Nanobody design against a phosphopantetheine-binding protein

The site on this phosphopantetheine-binding protein from the Terrabacteria group posed a problem of mixed chemistry. Its largely helical surface set alanines and leucines beside charged arginines, so a binder had to cover nonpolar patches while accommodating charged groups and exposed backbone. All structures and binding effects were computational predictions, with no experimental measurements behind them.

Target sequence: MNIPANTDAVRAYERLLVGLARAAGRQEQDRVLIETPLRDLGFESVSLVALYGAVERALGMEWSETVPQEALRSIAAMAVYLAETEGMPS

Starting nanobody: QVQLQESGGGLVQPGGSLRLSCAASGSISSMNLLGWYRQDPGKGRELVALINSGDNTIYAGSVKGRFTISRDNAKNTVYLEMSSLKPEDTAVYYCNALRFFGFGSAEEFWGQGTQVTVSS

Structure prediction before any mutation:
Amino acid sequence: MNIPANTDAVRAYERLLVGLARAAGRQEQDRVLIETPLRDLGFESVSLVALYGAVERALGMEWSETVPQEALRSIAAMAVYLAETEGMPS
Amino acid sequence: QVQLQESGGGLVQPGGSLRLSCAASGSISSMNLLGWYRQDPGKGRELVALINSGDNTIYAGSVKGRFTISRDNAKNTVYLEMSSLKPEDTAVYYCNALRFFGFGSAEEFWGQGTQVTVSS
């Protein structure tokens, strides 16, 4: 995995995901939003689906039916998954 | 390397309108995401609006219905139309552009910021 000296895709995805969570009304500090499992932050089925949908809209993608459940557990996990799988834009 | 330069900020009364512009020194059509963030002193940057390469938009709940993000690829410019401005919209507004290459790599560009002050 090649990572440019000036940019880290994982961190870029984390910033996007934090932004989407805040856009939906979350007020926690960035570190808490990134590291804490989403259900422990109070996300529930409806709010999780909304967040996943916002990611799809922002990135122009669809989540794979085979996405590991651990990848969806937290913003940190989603960012790693996206950097490894969706980092193939045109 | 792309440089971003914001303009259009200033002092405006509550209920007023402003249009922010972000001129890019290179093509914005190659960016996966273009956006506006804002920052109060002592806080992190807050997402205001995003627009992707397919013109899908996302807005912070606090600005939805009042702000509109758009872009003009021919002019390499991103816009934020702000209406019904409130004192809580006071912040430095930053333009952001993001391109993903895959394999854990990305390029991210920020402008220098433009001050918006909403005050009587």

Residues were numbered sequentially along each chain, rather than by an antibody convention. Every change was made in the nanobody, and each variant was compared with the working design, the best obtained up to that point.

(1) Tyr59Ile + Glu108Asp altered CDR2 and CDR3. Tyr59 had grazed target Ala23, while Glu108 had packed against target Arg15 and formed a salt bridge with it. The variant was predicted to bind better and became the working design. Ile59 made no persistent target contact, Asp108 kept the salt bridge, and binder Asn96 gained a hydrogen bond to Arg15. The shorter acid may have positioned the arginine for both partners, although neither change was tested alone.

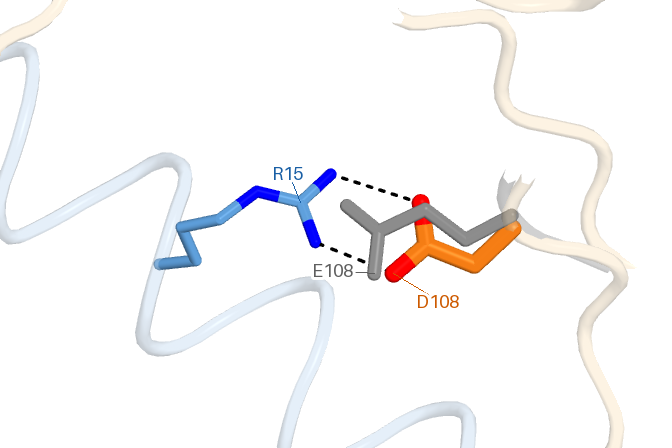
Glu108Asp beside target Arg15, with the old side chain in gray, the new one in orange and the target in blue. The close-ups each come from a single predicted structure, whose polar contacts are dashed; the discussion ignores those that don't recur across predictions.

(2) Asn52His replaced a CDR2 amide that hydrogen-bonded to the backbone of target Arg57 and Ala58. The predicted effect was negative, and Asn52 was retained. His52 lay against target Ala58, Leu59 and Gly60 and bonded to the Leu59 backbone instead. The compact amide probably fitted this helix end better than the ring did.

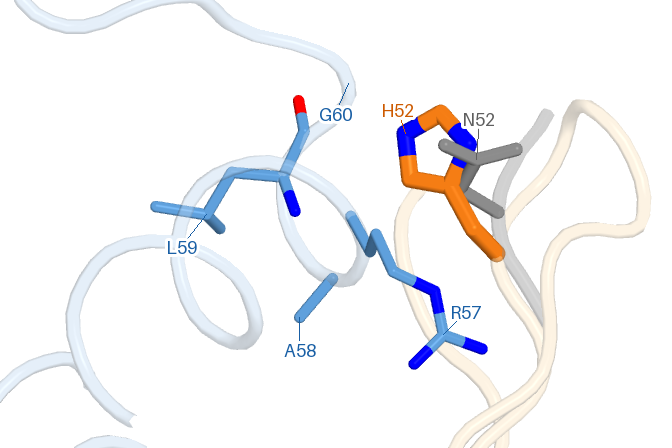
Asn52His with target Arg57, Ala58, Leu59 and Gly60.

(3) Asn56Asp + Phe103Thr changed a CDR2 residue resting on target Arg57 and a CDR3 ring resting on target Met88. The pair was computed to be favorable and was carried forward. Asp56 still touched Arg57, whereas Thr103 had no lasting target contact. A negative charge near the arginine may have helped, though no salt bridge appeared. The Met88 contact was evidently dispensable, but the gain could not be assigned to either change.

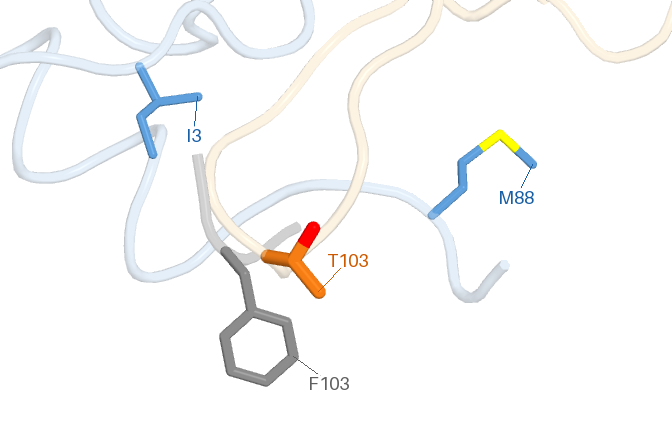
Phe103Thr with target Ile3 and Met88.

(4) Leu33Val shortened a CDR1 side chain that contacted target Leu16 and Ala58. This change was predicted to be beneficial and entered the working design. Val33 touched only Leu16, and binder Asn52 lost its bond to Ala58. However, binder Leu50 now reached Leu16, and binder Tyr37 hydrogen-bonded to target Arg15. The smaller side chain may have let neighboring residues settle against the helix.

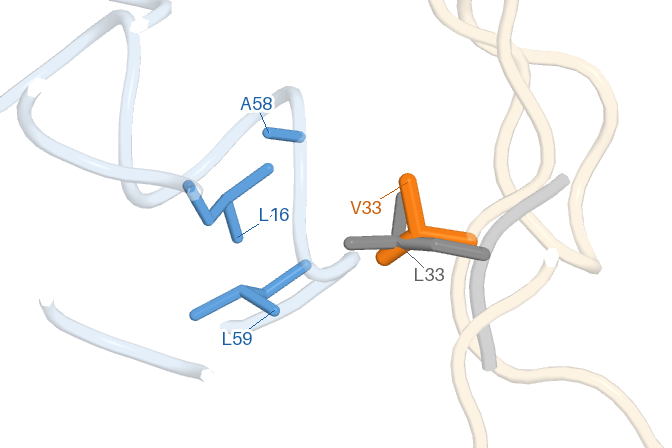
Leu33Val with target Leu16, Ala58 and Leu59.

(5) Leu50Val + Gly104Ile changed a CDR2 contact with target Leu16 and a CDR3 glycine that made a backbone-to-backbone hydrogen bond with target Ala9. The variant was predicted to bind far worse and was discarded. No reliable binding geometry emerged. Valine may have fallen short of Leu16, or isoleucine may have crowded the close backbone approach.

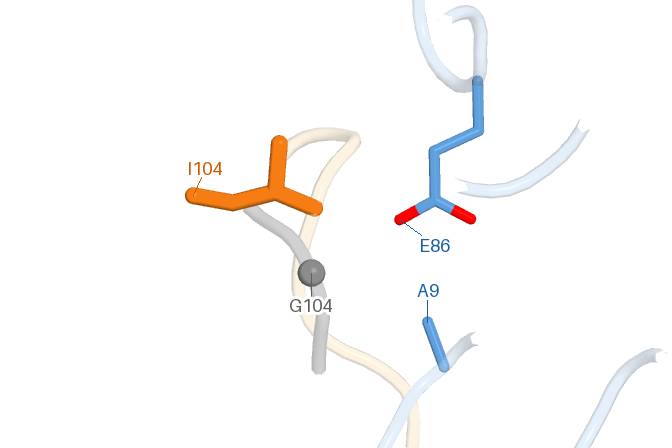
Gly104Ile laid onto the working design's pose, with target Ala9 and Glu86.

(6) Gly104Ile + Asp108Glu paired the same glycine replacement with a return to the original acid. Gly104 had bonded to target Ala9, while Asp108 had salt-bridged target Arg15 and made a backbone bond with target Ala5. The result was a much poorer predicted binder, and its placement on the target was uncertain. Since the starting design had accommodated Glu108, Ile104 was the likelier cause.

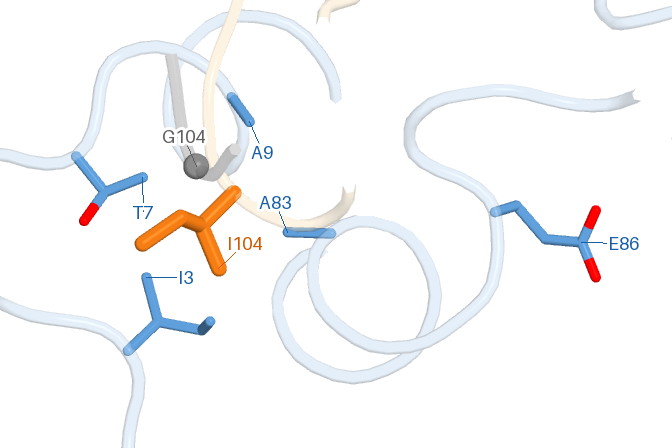
Gly104Ile with target Ile3, Thr7, Ala9, Ala83 and Glu86.

(7) Phe100Val + Ser105Gly reduced two CDR3 side chains. Phe100 had packed against target Ala12 and Tyr13, and Ser105 had only brushed target Thr7, Ala9 and Glu86. The predicted effect was strongly negative, with no dependable pose. Valine probably could not cover the same surface as the ring, and the added glycine may have loosened the loop.

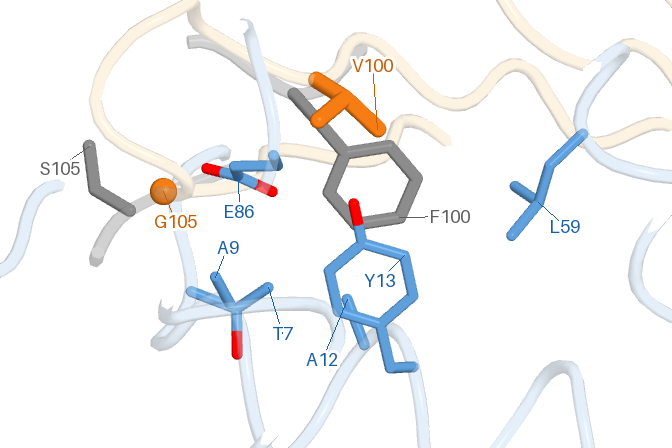
Phe100Val + Ser105Gly laid onto the working design's pose, with target Thr7, Ala9, Ala12, Tyr13, Leu59 and Glu86.

(8) Phe100Met + Phe101Asn removed adjacent CDR3 rings, the first lying on target Ala12 and Tyr13 and the second skimming target Glu86. The combination was computed to be highly unfavorable. Met100 touched only Tyr13, and Asn101 found no steady partner. The nanobody shifted, losing the contact of Asp56 with target Arg57 and the backbone bond of Ala106 with target Thr7. The rings may therefore have helped to set the whole binding orientation.

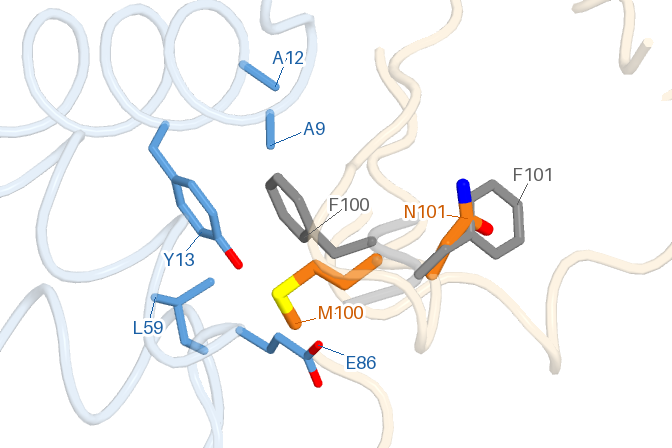
Phe100Met + Phe101Asn with target Ala9, Ala12, Tyr13, Leu59 and Glu86.

(9) Asn96Glu + Phe100Trp altered a CDR3 hydrogen-bond partner of target Arg15 and enlarged the ring on target Ala12 and Tyr13. This variant was predicted to bind much worse, and no credible complex was obtained. Although glutamate can pair with arginine, its extra length and a second charge near binder Asp108 may have been unsuitable. Tryptophan may also have been too large.

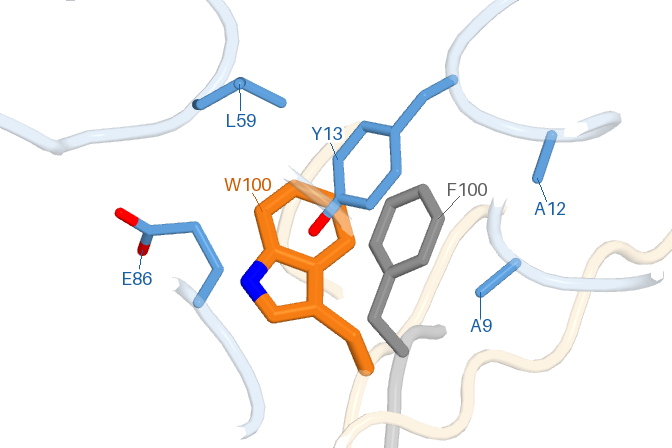
Phe100Trp with target Ala9, Ala12, Tyr13, Leu59 and Glu86.

(10) Gly104Met + Ala106Asn enlarged two small CDR3 residues. Gly104 had bonded to the backbone of target Ala9, while Ala106 had packed on Ala9 and bonded to the backbone of target Thr7. The changes were predicted to be strongly deleterious, and the binding mode was unresolved. Larger side chains plausibly held the two main chains too far apart.

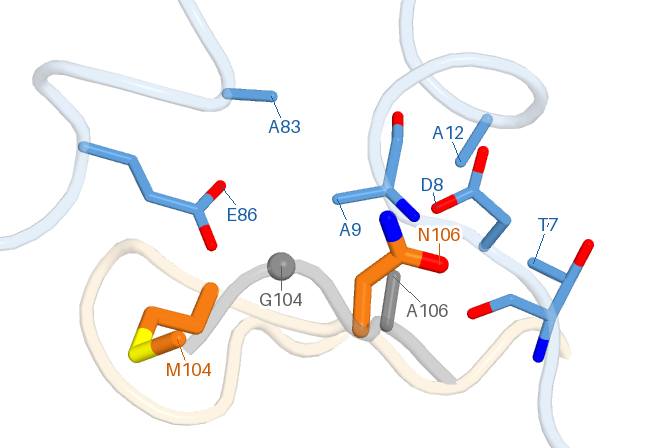
Gly104Met + Ala106Asn laid onto the working design's pose, with target Thr7, Asp8, Ala9, Ala12, Ala83 and Glu86.

(11) Asn52Arg + Ile58Leu both fell in CDR2. Asn52 had bonded to the backbone of target Arg57, and Ile58 had contacted target Leu20, Ala54, Arg57 and Ala58. The predicted effect was large and negative. Arg52 kept the bond and spread over target Ala58, Leu59 and Gly60, but Leu58 touched only Ala58. The nanobody moved, gaining framework contacts with target Gly19 and Arg22 while Tyr37, Asp56 and Ala60 lost their hold on target Arg15, Arg57 and Ala23, respectively. Arginine's bulk or leucine's different branching may have displaced it.

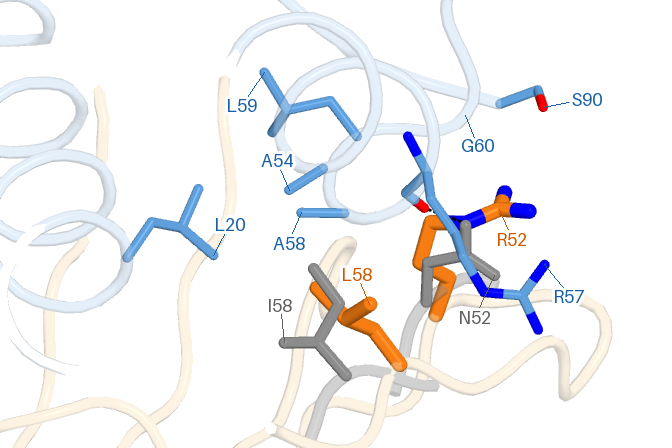
Asn52Arg + Ile58Leu with target Leu20, Ala54, Arg57, Ala58, Leu59, Gly60 and Ser90.

(12) Leu98Phe put an aromatic ring at a CDR3 position that packed against target Leu16. On its own, this change gave a far poorer predicted binder, which could not be placed with confidence. Both residues are hydrophobic, so the likely problem was the size and shape of the ring in a closely packed spot.

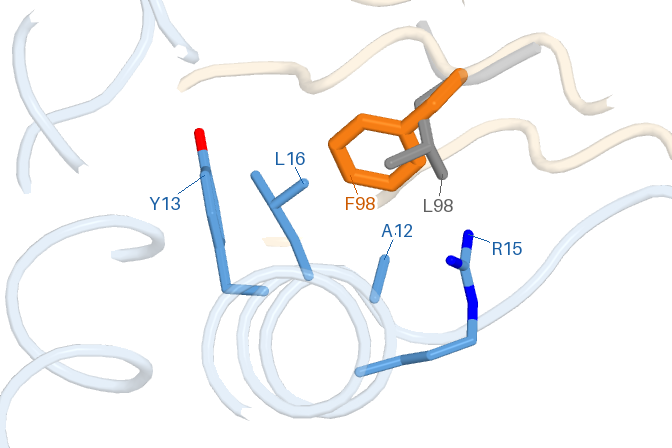
Leu98Phe laid onto the working design's pose, with target Ala12, Tyr13, Arg15 and Leu16.

(13) Leu98Trp + Phe109Ile changed the CDR3 residues touching target Leu16 and Ala5, respectively. The pair was computed to be very unfavorable and yielded no trustworthy pose. This was consistent with limited room at binder position 98, although the loss of the Phe109 ring may have contributed.

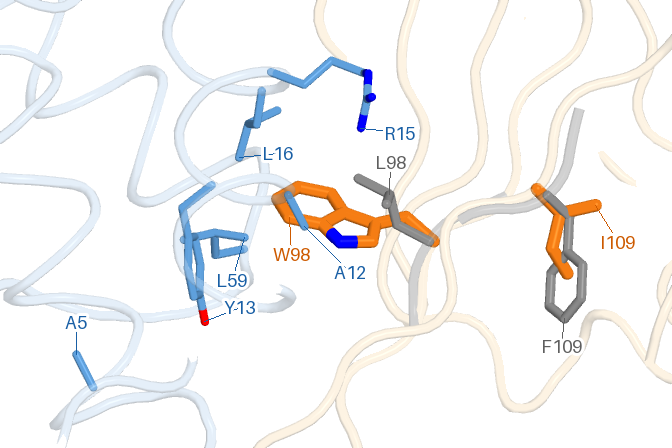
Leu98Trp + Phe109Ile with target Ala5, Ala12, Tyr13, Arg15, Leu16 and Leu59.

(14) Asn52Leu + Asp108His replaced two polar residues. Asn52 had bonded to the backbone of target Arg57, and Asp108 to the side chain of target Arg15 and the backbone of target Ala5. The variant was predicted to bind far worse, with no well-defined arrangement. Leucine's side chain cannot hydrogen-bond and histidine lacks the negative charge, so polar anchors were probably lost in both loops.

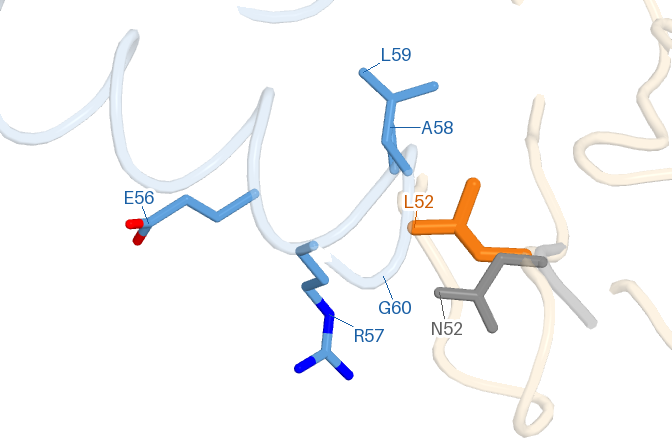
Asn52Leu laid onto the working design's pose, with target Glu56, Arg57, Ala58, Leu59 and Gly60.

(15) Ser105Glu + Ala106Glu introduced neighboring acids into CDR3. Ser105 had lightly touched target Thr7, Ala9 and Glu86, while Ala106 had bonded to Thr7 and rested on Ala9. The changes were predicted to be severely deleterious, and no convincing pose remained. Crowding and repulsion from target Asp8 and Glu86 were both plausible causes.

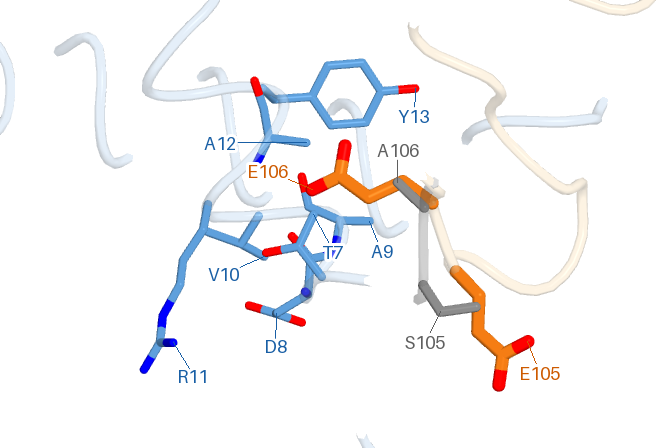
Ser105Glu + Ala106Glu laid onto the working design's pose, with target Thr7, Asp8, Ala9, Val10, Arg11, Ala12 and Tyr13.

(16) Phe100Ile + Gly104Asp changed the ring on target Ala12 and Tyr13 and the glycine bonded to target Ala9. A much poorer predicted binder resulted, again without a reliable placement. Isoleucine may have covered too little surface, while aspartate added bulk and charge where the backbones had met.

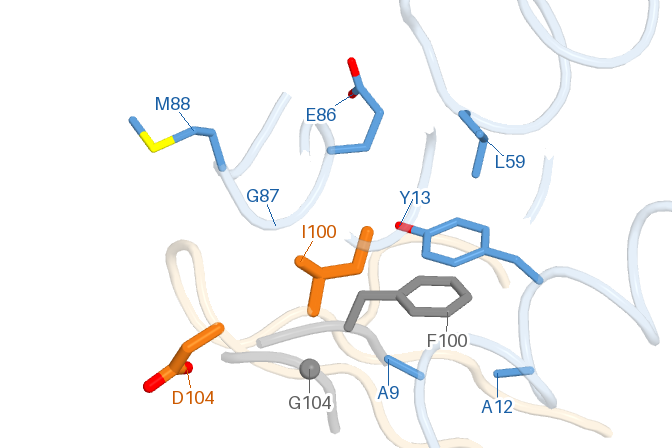
Phe100Ile + Gly104Asp with target Ala9, Ala12, Tyr13, Leu59, Glu86, Gly87 and Met88.

(17) Phe100Ile + Phe101Arg replaced the ring on target Ala12 and Tyr13 and its neighbor, which had marginal contact with target Glu86. The predicted effect was strongly negative. Ile100 touched only Tyr13, and Arg101 grazed target Gly87 without pairing with Glu86. Binder Gly104 and Ala106 lost their backbone bonds to target Ala9 and Thr7, suggesting that one or both rings had supported the loop.

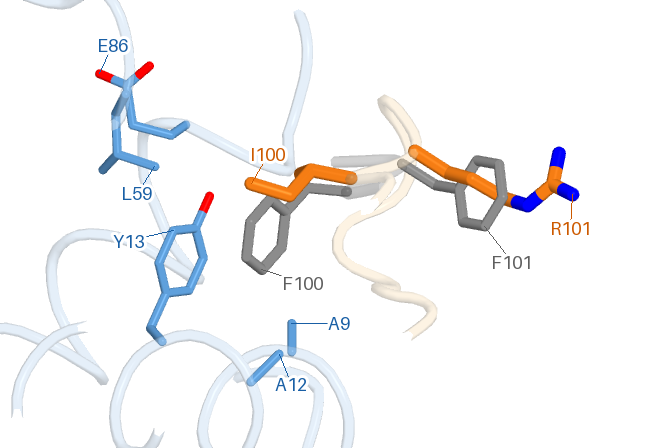
Phe100Ile + Phe101Arg with target Ala9, Ala12, Tyr13, Leu59 and Glu86.

The best design overall was variant 4, carrying Leu33Val + Asn56Asp + Tyr59Ile + Phe103Thr + Glu108Asp. It was predicted to bind far better than the starting nanobody, and its interface was modelled with confidence.

Final sequence: QVQLQESGGGLVQPGGSLRLSCAASGSISSMNVLGWYRQDPGKGRELVALINSGDDTIIAGSVKGRFTISRDNAKNTVYLEMSSLKPEDTAVYYCNALRFFGTGSAEDFWGQGTQVTVSS

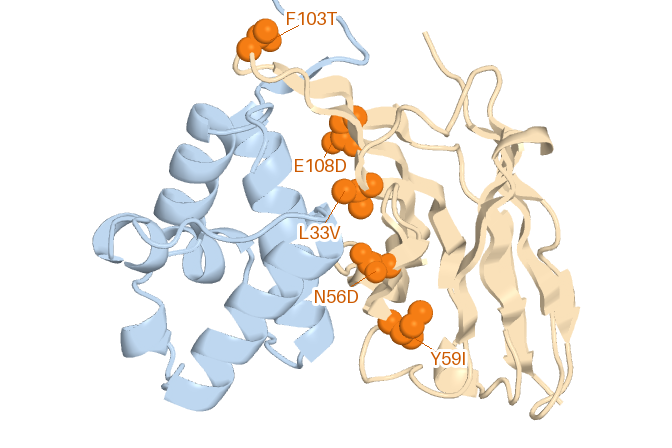
The whole final complex, with the target in pale blue, the binder in pale orange and side chains that differ from the start as orange spheres.

For this target, the predictions favored closely fitting aliphatic side chains on the helices. Binder Val33, Leu50 and Leu98 covered target Leu16, while binder Ile58 spanned target Leu20, Ala54, Arg57 and Ala58. Framework Leu47, Ala60 and Gly61 extended the interface along target Gly19, Leu20 and Ala23. Phenylalanine appeared best suited to binder position 100, over target Ala12 and Tyr13, although every replacement there accompanied another change.

Among polar contacts, the predictions favored a short acid at binder position 108 for target Arg15, supported by hydrogen bonds from Tyr37 and Asn96 and packing from Trp110. Near target Arg57, they favored a compact amide at binder position 52 and accommodated an acid at 56. Small residues at binder positions 104 and 106 appeared to let CDR3 bond to the backbone of target Ala9 and Thr7.

The clearest features to avoid, each predicted to weaken binding on its own, were phenylalanine at binder position 98 and histidine at 52. Paired changes also argued against replacing Phe100, adding bulk or negative charge at positions 104 to 106, and removing the acid that faced target Arg15.